The target is a putative helix-destabilizing protein.

Target sequence: MSILLKNVRLSFPQIWTPKAFTEGQTPKFSCNLLLDKEKDADLIKTFKSEIKKAAEKGFSNGIPKGLKTCLGDGVEKAYDGYENAMFISCASTQRPVVIDRDKSALAEEDGKIYAGCYVNAAVTLWIQNNQWGKRVNCNLSALQFAKDGERFGGGAVEVDKVFDDISSEQAADAEEDDFLN

Starting minibinder sequence: DDDDMTAEELEEEAMRAAYARGLITDEEYDNFMNGEPPDEDSGISTGDAQDAWIDKYYPRYQQ

The predicted pose of the binder on its target:
Amino acid sequence: MSILLKNVRLSFPQIWTPKAFTEGQTPKFSCNLLLDKEKDADLIKTFKSEIKKAAEKGFSNGIPKGLKTCLGDGVEKAYDGYENAMFISCASTQRPVVIDRDKSALAEEDGKIYAGCYVNAAVTLWIQNNQWGKRVNCNLSALQFAKDGERFGGGAVEVDKVFDDISSEQAADAEEDDFLN
Amino acid sequence: DDDDMTAEELEEEAMRAAYARGLITDEEYDNFMNGEPPDEDSGISTGDAQDAWIDKYYPRYQQ
């Protein structure tokens, strides 16, 4: 059963090219979705309920203690934007499909989807119970651009690590100039 | 009065739009339309692998 996550913030997007994060793993498309602890409180509550339902269905003898899930607390991470958020780790072996607000398709070269923007996401929970462990995982099916946000990140460390006096603050196109939804 | 799509409607709208623009292959489209299950990776989940990789290399940026 697919779940709709409305107006969540896109983080660490690996949605255009699949990547294997460990040797021997099948490359997958992935991202984190950030849910603000105040703005998205109701969505967080609903998503926790969906995780519990999936776990109850997947573990007929009861939910294991300490079961890992796709939902984490951003306070445990030192990443920009995570301090007051929960995050959902999402992945898919199939390419997620991406659309704009008008439902037209988007590609990477359109530049509309970026780290820090807000999206609507269609995801599915699935239960891992195999020789590598027990986990509730989140599969990513589709993204829709919802609105601009403050762009995350800048450049790779190796690009600017030697310059100490350059105006390294790039004027990102994601910088809003008063306009919000 | 709005565009309240269900998750399933978003998936279908997005898949049809991507196919019409030529962003996915005929095989990818057919797999979606037939509901074929994805092949599961027999290794560690991507979430665990991704978290470990980011934690190892992140000095606070790479987005």
């Amino acid at each position: 059963m697919s779940i709709l996550l409305k107006n969540v913030r896109l983080s660490f997007p690996q949605i255009w090219t699949p990547k294997a994060f460990t040797e021997g793993q099948t490359p997958k498309f992935s991202c984190n979705l950030l849910l603000d602890k105040e703005k998205d409180a109701d969505l967080i509550k609903t998503f926790k309920s969906e995780i519990k339902k999936a776990a109850e269905k997947g573990f007929s003898n009861g939910i294991p203690k300490g079961l890992k899930t796709c939902l984490g607390d951003g306070v445990e991470k030192a990443y920009d934007g995570y301090e007051n958020a929960m995050f959902i780790s999402c992945a898919s072996t199939q390419r997620p499909v991406v659309i704009d607000r008008d439902k037209s398709a988007l590609a990477e070269e359109d530049g509309k989807i970026y780290a820090g923007c807000y999206v609507n996401a269609a995801v599915t929970l699935w239960i891992q119970n195999n020789q590598w462990g027990k986990r509730v995982n989140c599969n990513l099916s589709a993204l829709q651009f919802a609105k601009d946000g403050e762009r995350f990140g800048g450049g790779a460390v190796e690009v600017d690590k030697v310059f100490d006096d350059i105006s390294s603050e790039q004027a990102a196109d994601a910088e809003e100039d008063d306009f919000l939804n | 009065d709005d565009d309240d799509m269900t998750a399933e409607e978003l998936e279908e709208e997005a898949m049809r739009a991507a196919y019409a623009r030529g962003l996915i292959t005929d095989e990818e489209y057919d797999n979606f339309m037939n509901g074929e299950p994805p092949d599961e990776d027999s290794g560690i989940s991507t979430g665990d692998a991704q978290d470990a990789w980011i934690d190892k290399y992140y000095p606070r940026y790479q987005q």

Every structure and outcome here was computed rather than measured, so each statement about binding is a prediction from a modelled interface.

The first candidate combined A7M, I44T and D48K, and the modelled interface deteriorated sharply. No reliable binding arrangement emerged. In the starting design, binder Ala7 had nestled from helix 1 against target Ser2, Ile3 and Leu4, loop residue Ile44 had made a backbone hydrogen bond to target Gln25, and Asp48 in helix 3 had formed salt bridges with target Lys68 and Arg135. Crowding at position 7 and charge repulsion at 48 were both plausible causes.

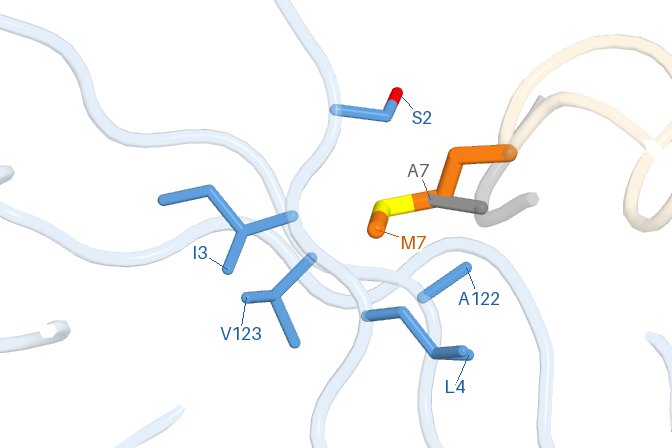
A7M near target Ser2, Ile3 and Leu4, laid onto the earlier pose, with the old side chain gray, the new one orange and target residues blue. Only one of the repeated predictions is pictured each time, with dashes for its possible hydrogen bonds; some don't hold up in repeat predictions, and the text doesn't count them.

A7H alone was computed to be strongly unfavorable. The binder again had no dependable placement, and this time one edit was responsible. An imidazole ring was probably too bulky or too polar for the space that alanine's methyl group occupied beside target Ser2, Ile3 and Leu4.

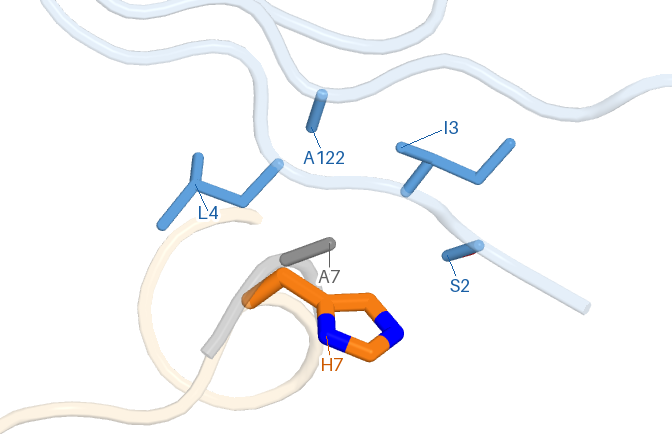
A7H with target Ser2, Ile3, Leu4 and Ala122.

With A7V, E40M and D41H, the modelled interface deteriorated greatly. Binder Val7 kept alanine's contacts and added target Ala122, but nearby Leu10 lost target Asn120 and Ala121, and Asp4 lost its salt bridge to target Lys6. Valine may have nudged helix 1 outward. In the binder's central loop, Met40 still met target Trp126, while His41 gave up aspartate's hydrogen bond to the target Thr26 backbone. Either region could have been responsible.

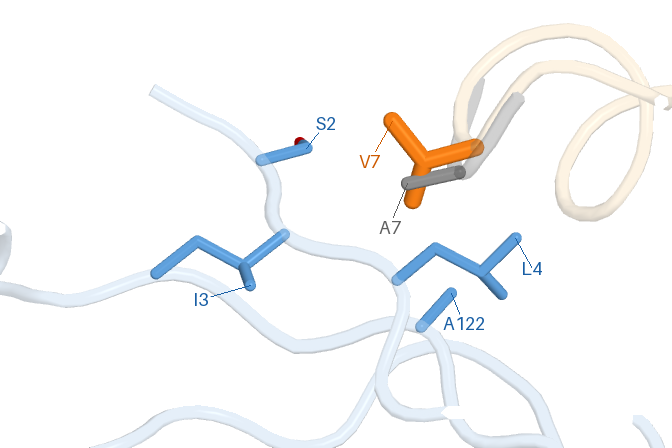
A7V with target Ser2, Ile3, Leu4 and Ala122.

R60V left the modelled interface essentially unchanged. In the binder's tail, Arg60 had lacked a steady partner, whereas valine found hydrophobic contact with target Val159. Elsewhere, binder Gln50 gained hydrogen bonds while Thr46 and Asp48 lost some packing, with no net benefit.

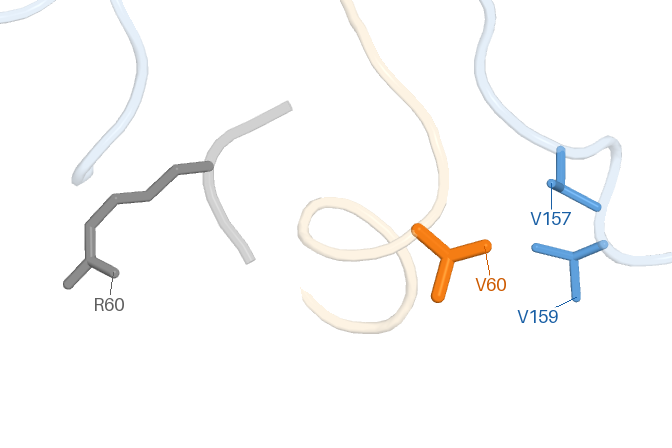
R60V near target Val157 and Val159, with the old binder laid onto the new pose.

The next candidate, E40T, was computed to be neutral. Threonine rested against target Trp126 as glutamate had, suggesting that this loop contact needed no negative charge.

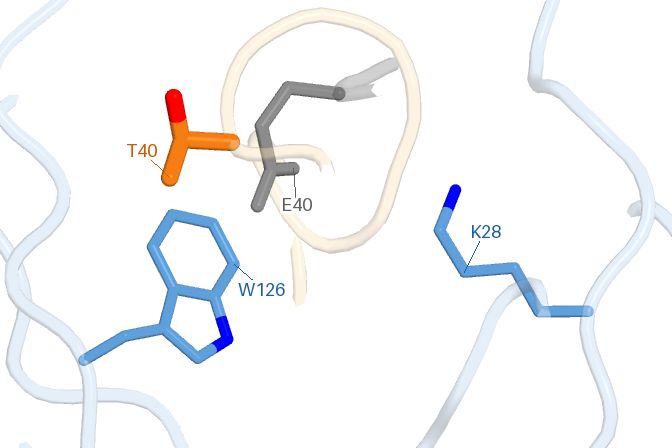
E40T with target Lys28 and Trp126.

E40N likewise made no appreciable difference to the prediction. Asparagine also preserved the contact with target Trp126, so position 40 appeared tolerant of smaller polar side chains. The starting design remained the incumbent.

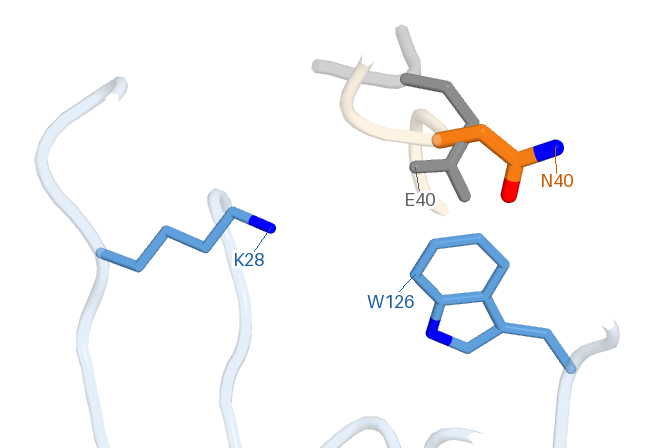
E40N with target Lys28 and Trp126.

When E40H, I44E and I54L were made together, the modelled interface improved. Binder His40 touched target Asn139 as well as Trp126. Glu44 kept the backbone hydrogen bond to target Gln25 and added a hydrogen bond to Thr22, which isoleucine's side chain could not offer. Leu54 in helix 3 retained the hydrophobic contacts with target Phe12 and Tyr79. Target Lys77 switched partners from binder Asp55 to Asp51, and binder Asp48 lost its bridge to target Lys68. The added loop contacts may have helped, though no edit could be credited alone. This candidate became the incumbent, carrying all three forward.

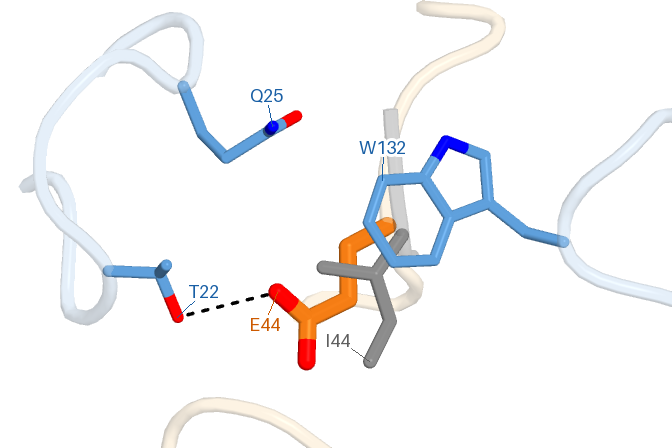
I44E with target Thr22, Gln25 and Trp132.

The combination of L10R, Y58W and Q63A was computed to be highly unfavorable. It yielded no trustworthy complex. Binder Leu10 had lain against target Ile99, Asn120, Ala121 and Ala122, a largely nonpolar patch that would probably suit arginine poorly. In the tail, Tyr58 and Gln63 had each touched target Phe12 and hydrogen-bonded to the Asp80 backbone, so both ends of the interface were altered at once.

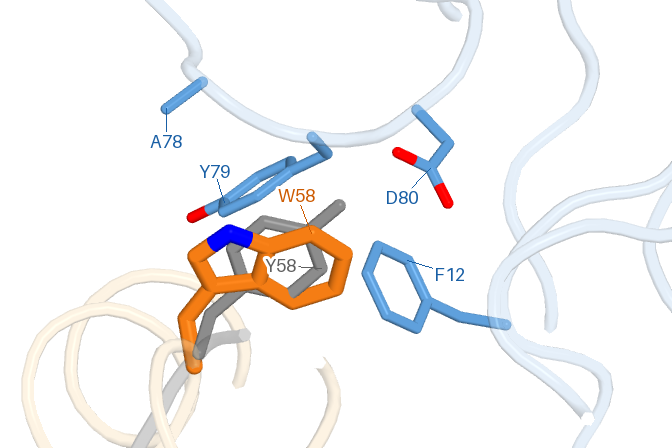
Y58W with target Phe12, Tyr79 and Asp80.

A7W, P38L and Q50L together made the modelled interface deteriorate severely. The binder could not be positioned with confidence. Its Pro38 had touched target Asn139, and its Gln50 had touched target Phe21. Given the result with histidine, tryptophan in Ala7's small space was the leading suspect, although the other edits could have contributed.

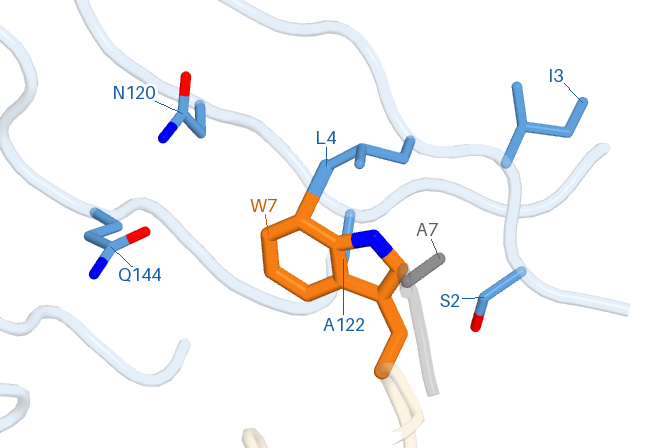
A7W with target Ser2, Ile3, Leu4 and Ala122.

For L23A, D39E and E44H, the computed outcome was again very unfavorable. Shortening binder Leu23, just after helix 1, removed its contact with target Ala107, and binder Arg21 lost a salt bridge to target Glu109. Glu39 kept the hydrogen bond to target Thr93, as expected of a backbone interaction. His44 traded its hydrogen bonds with target Thr22 and Gln25 for packing and a hydrogen bond to Trp132. The new contacts apparently did not offset the losses.

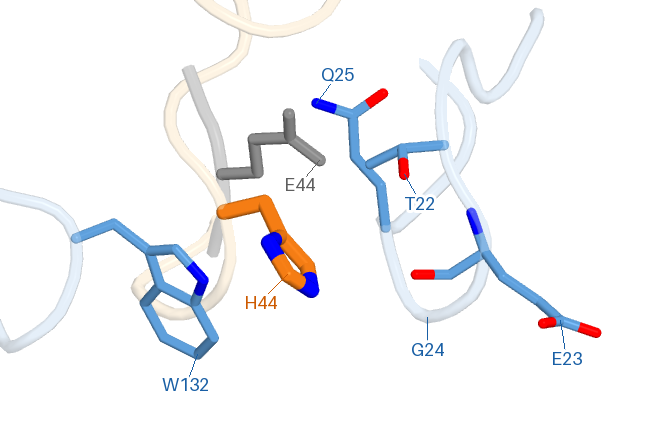
E44H with target Thr22, Gln25 and Trp132.

The modelled interface deteriorated with D41Y, Q50Y and L54M. Binder Tyr50 reached beyond target Phe21 to Ser30 and Asn32, hydrogen-bonding to the latter, and Met54 preserved leucine's contacts. Tyr41, however, had no steady partner, whereas aspartate had hydrogen-bonded to target Thr26 and formed a salt bridge with Lys28. Binder Glu44 also lost its bond to target Thr22, so a loosened loop was a reasonable explanation.

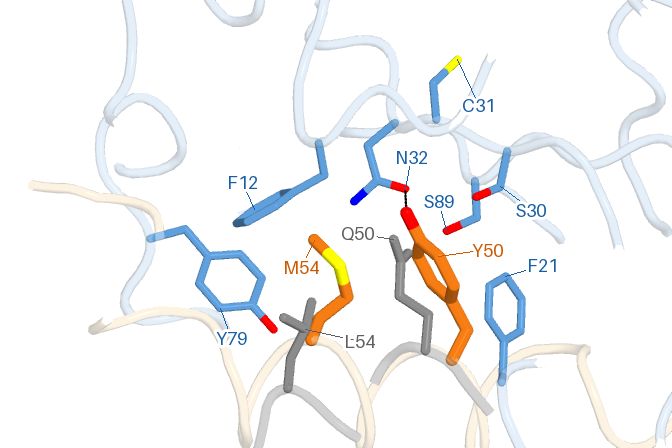
Q50Y and L54M with target Phe12, Phe21, Asn32 and Tyr79.

A candidate carrying A14W, R60K and Q63F was computed to be far less favorable than the incumbent. Its position on the target was left uncertain. Binder Ala14 had fitted against target Val97 and Ile99, where an indole ring might well force helix 1 away. Arg60 had only grazed the target, but replacing Gln63 also removed an amide from a residue that hydrogen-bonded to target Ser11 and Asp80.

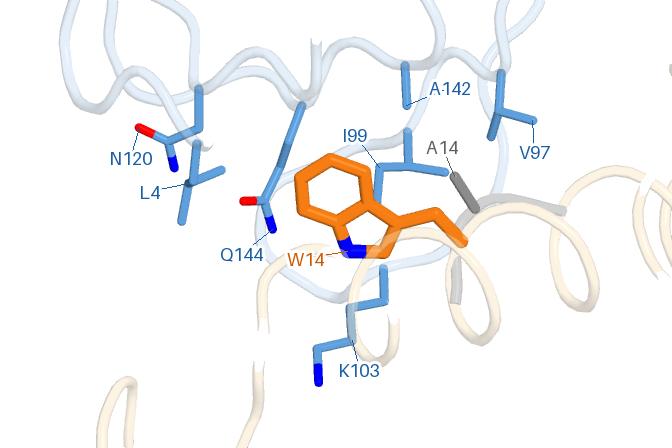
A14W with target Val97, Ile99 and Lys103.

D51E had no clear effect on the modelled interface. The longer acid in helix 3 kept the salt bridge to target Lys77, consistent with a flexible lysine accommodating either length. Binder Asp48 regained its bridge to target Lys68 without any evident benefit.

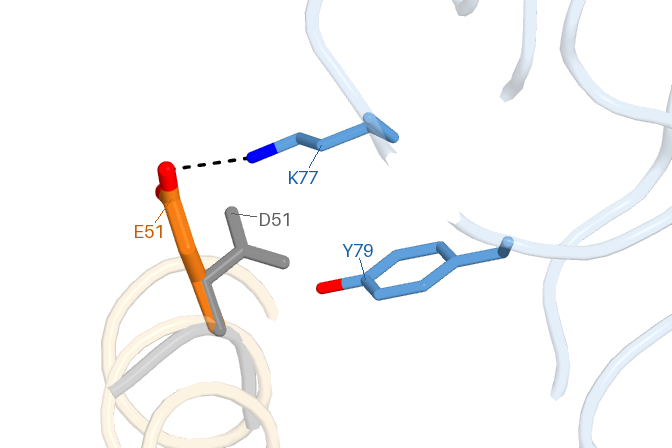
D51E with target Lys77 and Tyr79.

Together, D51S, Y58F and Y61E were computed to be unfavorable. Binder Ser51 reduced the salt bridge with target Lys77 to a hydrogen bond. Phe58, lacking tyrosine's hydroxyl, lost the bond to the target Asp80 backbone and left Phe12 and Tyr79 for Val162. Glu61 kept neither of tyrosine's contacts, with target Phe12 and Gln14. The tail's weaker hold on this aromatic patch probably contributed.

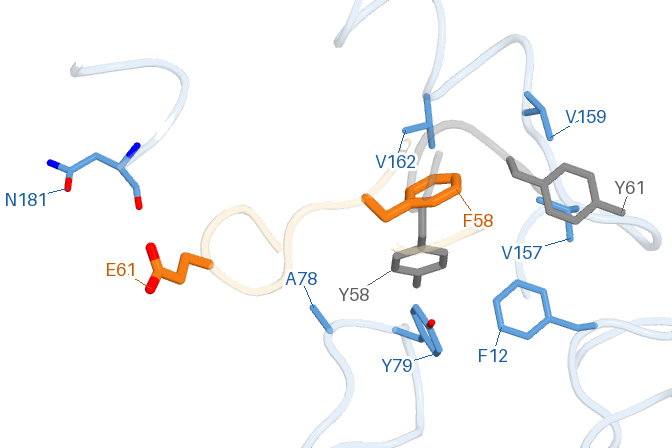
Y58F and Y61E with target Phe12, Tyr79, Val159 and Val162.

With R60Y, the modelled interface held level. Arginine had merely brushed target Val162 and Ile166, and tyrosine found no lasting partner. As with valine earlier, binder position 60 seemed to matter little.

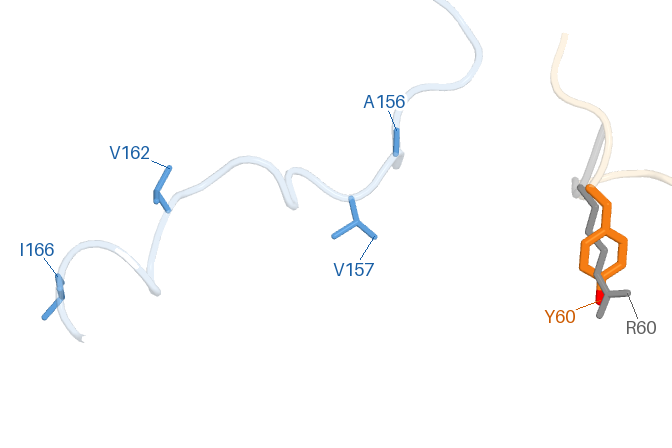
R60Y with target Val157, Val162 and Ile166.

Y57K caused the modelled interface to deteriorate. Neither side chain at this helix 3 position made steady contact with the target, but neighbouring binder Tyr58 lost its packing against target Tyr79 and its hydrogen bond to the Asp80 backbone. Tyr57 may therefore have helped indirectly, by holding the tail in place.

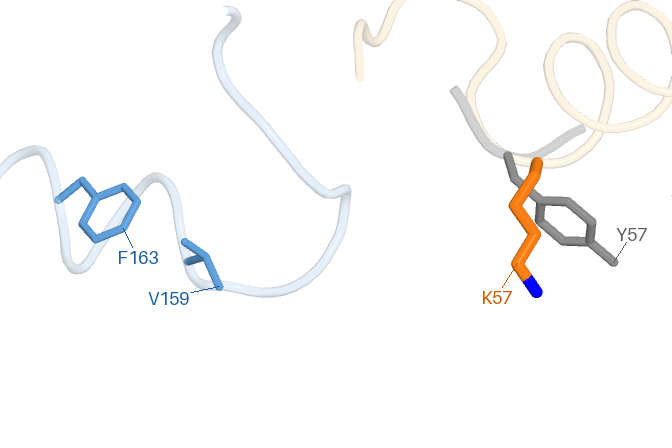
Y57K with target Val159 and Phe163.

The edit A17P was computed to be unfavorable. Proline touched target Ala105 just as alanine had, and binder Glu13 even gained a salt bridge to target Lys103, so the contacts did not explain the result. Proline lacks a backbone amide hydrogen and may have strained helix 1.

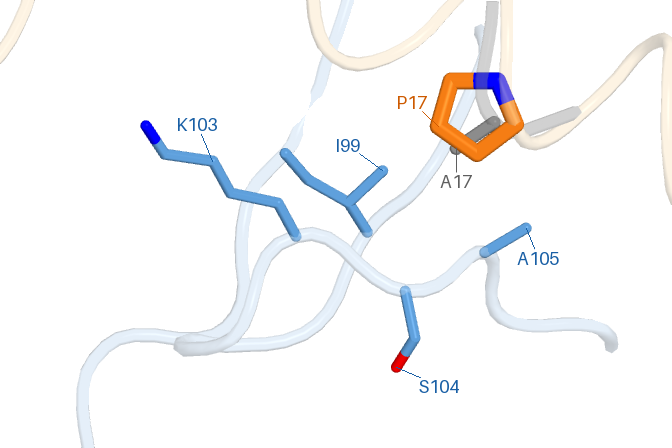
A17P with target Ile99, Lys103 and Ala105.

With A52R, the modelled interface improved. Alanine in helix 3 had made no steady target contact, whereas the long arginine reached target Thr22 and hydrogen-bonded to it. Binder Asp48 also recovered its bridge to target Lys68, and Ala49 met target Phe21. Both of those contacts had appeared earlier without improvement, making the new hydrogen bond the likelier explanation. This candidate became the incumbent.

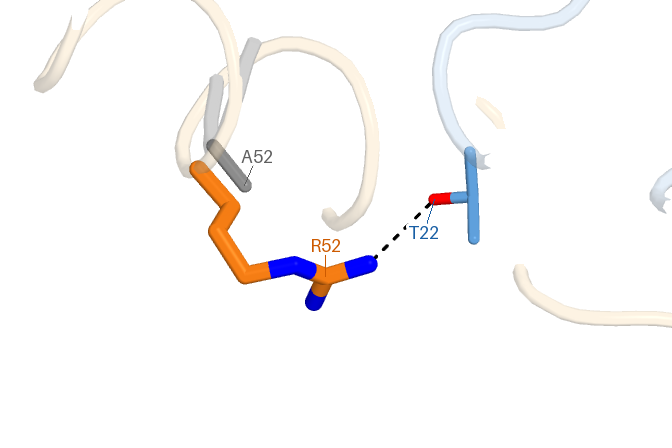
A52R with target Thr22.

That candidate was the best overall. Carrying E40H, I44E, A52R and I54L, it was computed to be far more favorable than the starting design, with a confidently predicted interface.

Final sequence: DDDDMTAEELEEEAMRAAYARGLITDEEYDNFMNGEPPDHDSGESTGDAQDRWLDKYYPRYQQ

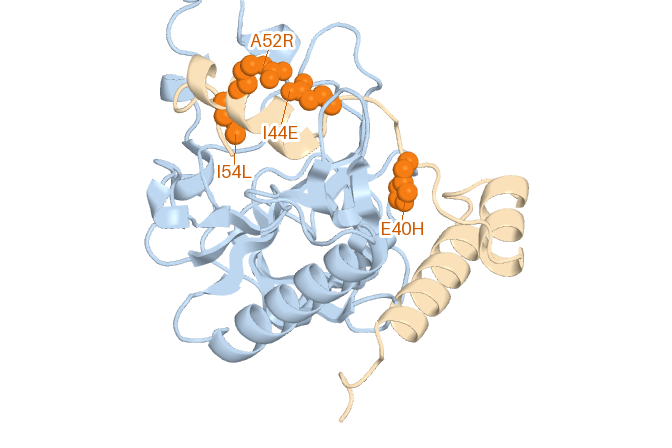
The final complex, with the target pale blue, the binder pale orange and the side chains that differ from the start as orange spheres.

The predictions favored a close-fitting, unbroken helix 1. That meant alanine at binder position 7, against target Ser2 to Leu4, and no proline at 17. Less directly, combined edits supported keeping Ala14 small and Leu10 hydrophobic beside target Ile99, and retaining Leu23 against target Ala107. Every candidate that enlarged position 7 or 14 fared much worse.

In the central loop and helix 3, the predictions favored polar side chains that reached specific partners: binder Asp41 for target Thr26 and Lys28, Glu44 and Arg52 for target Thr22, Asp48 for target Lys68 and Arg135, and either acid at 51 for target Lys77. Candidates that removed the acid at 41, 44, 48 or 51 all fared worse, though always alongside other edits. Position 40 tolerated several polar residues against target Trp126.

Around target Phe12 and Tyr79, the predictions favored a hydrophobic residue at binder position 54 and retention of Tyr58, Tyr61 and Gln63, with Tyr57 apparently supporting them. Position 60 was permissive, and reaching an extra target residue there brought no predicted gain.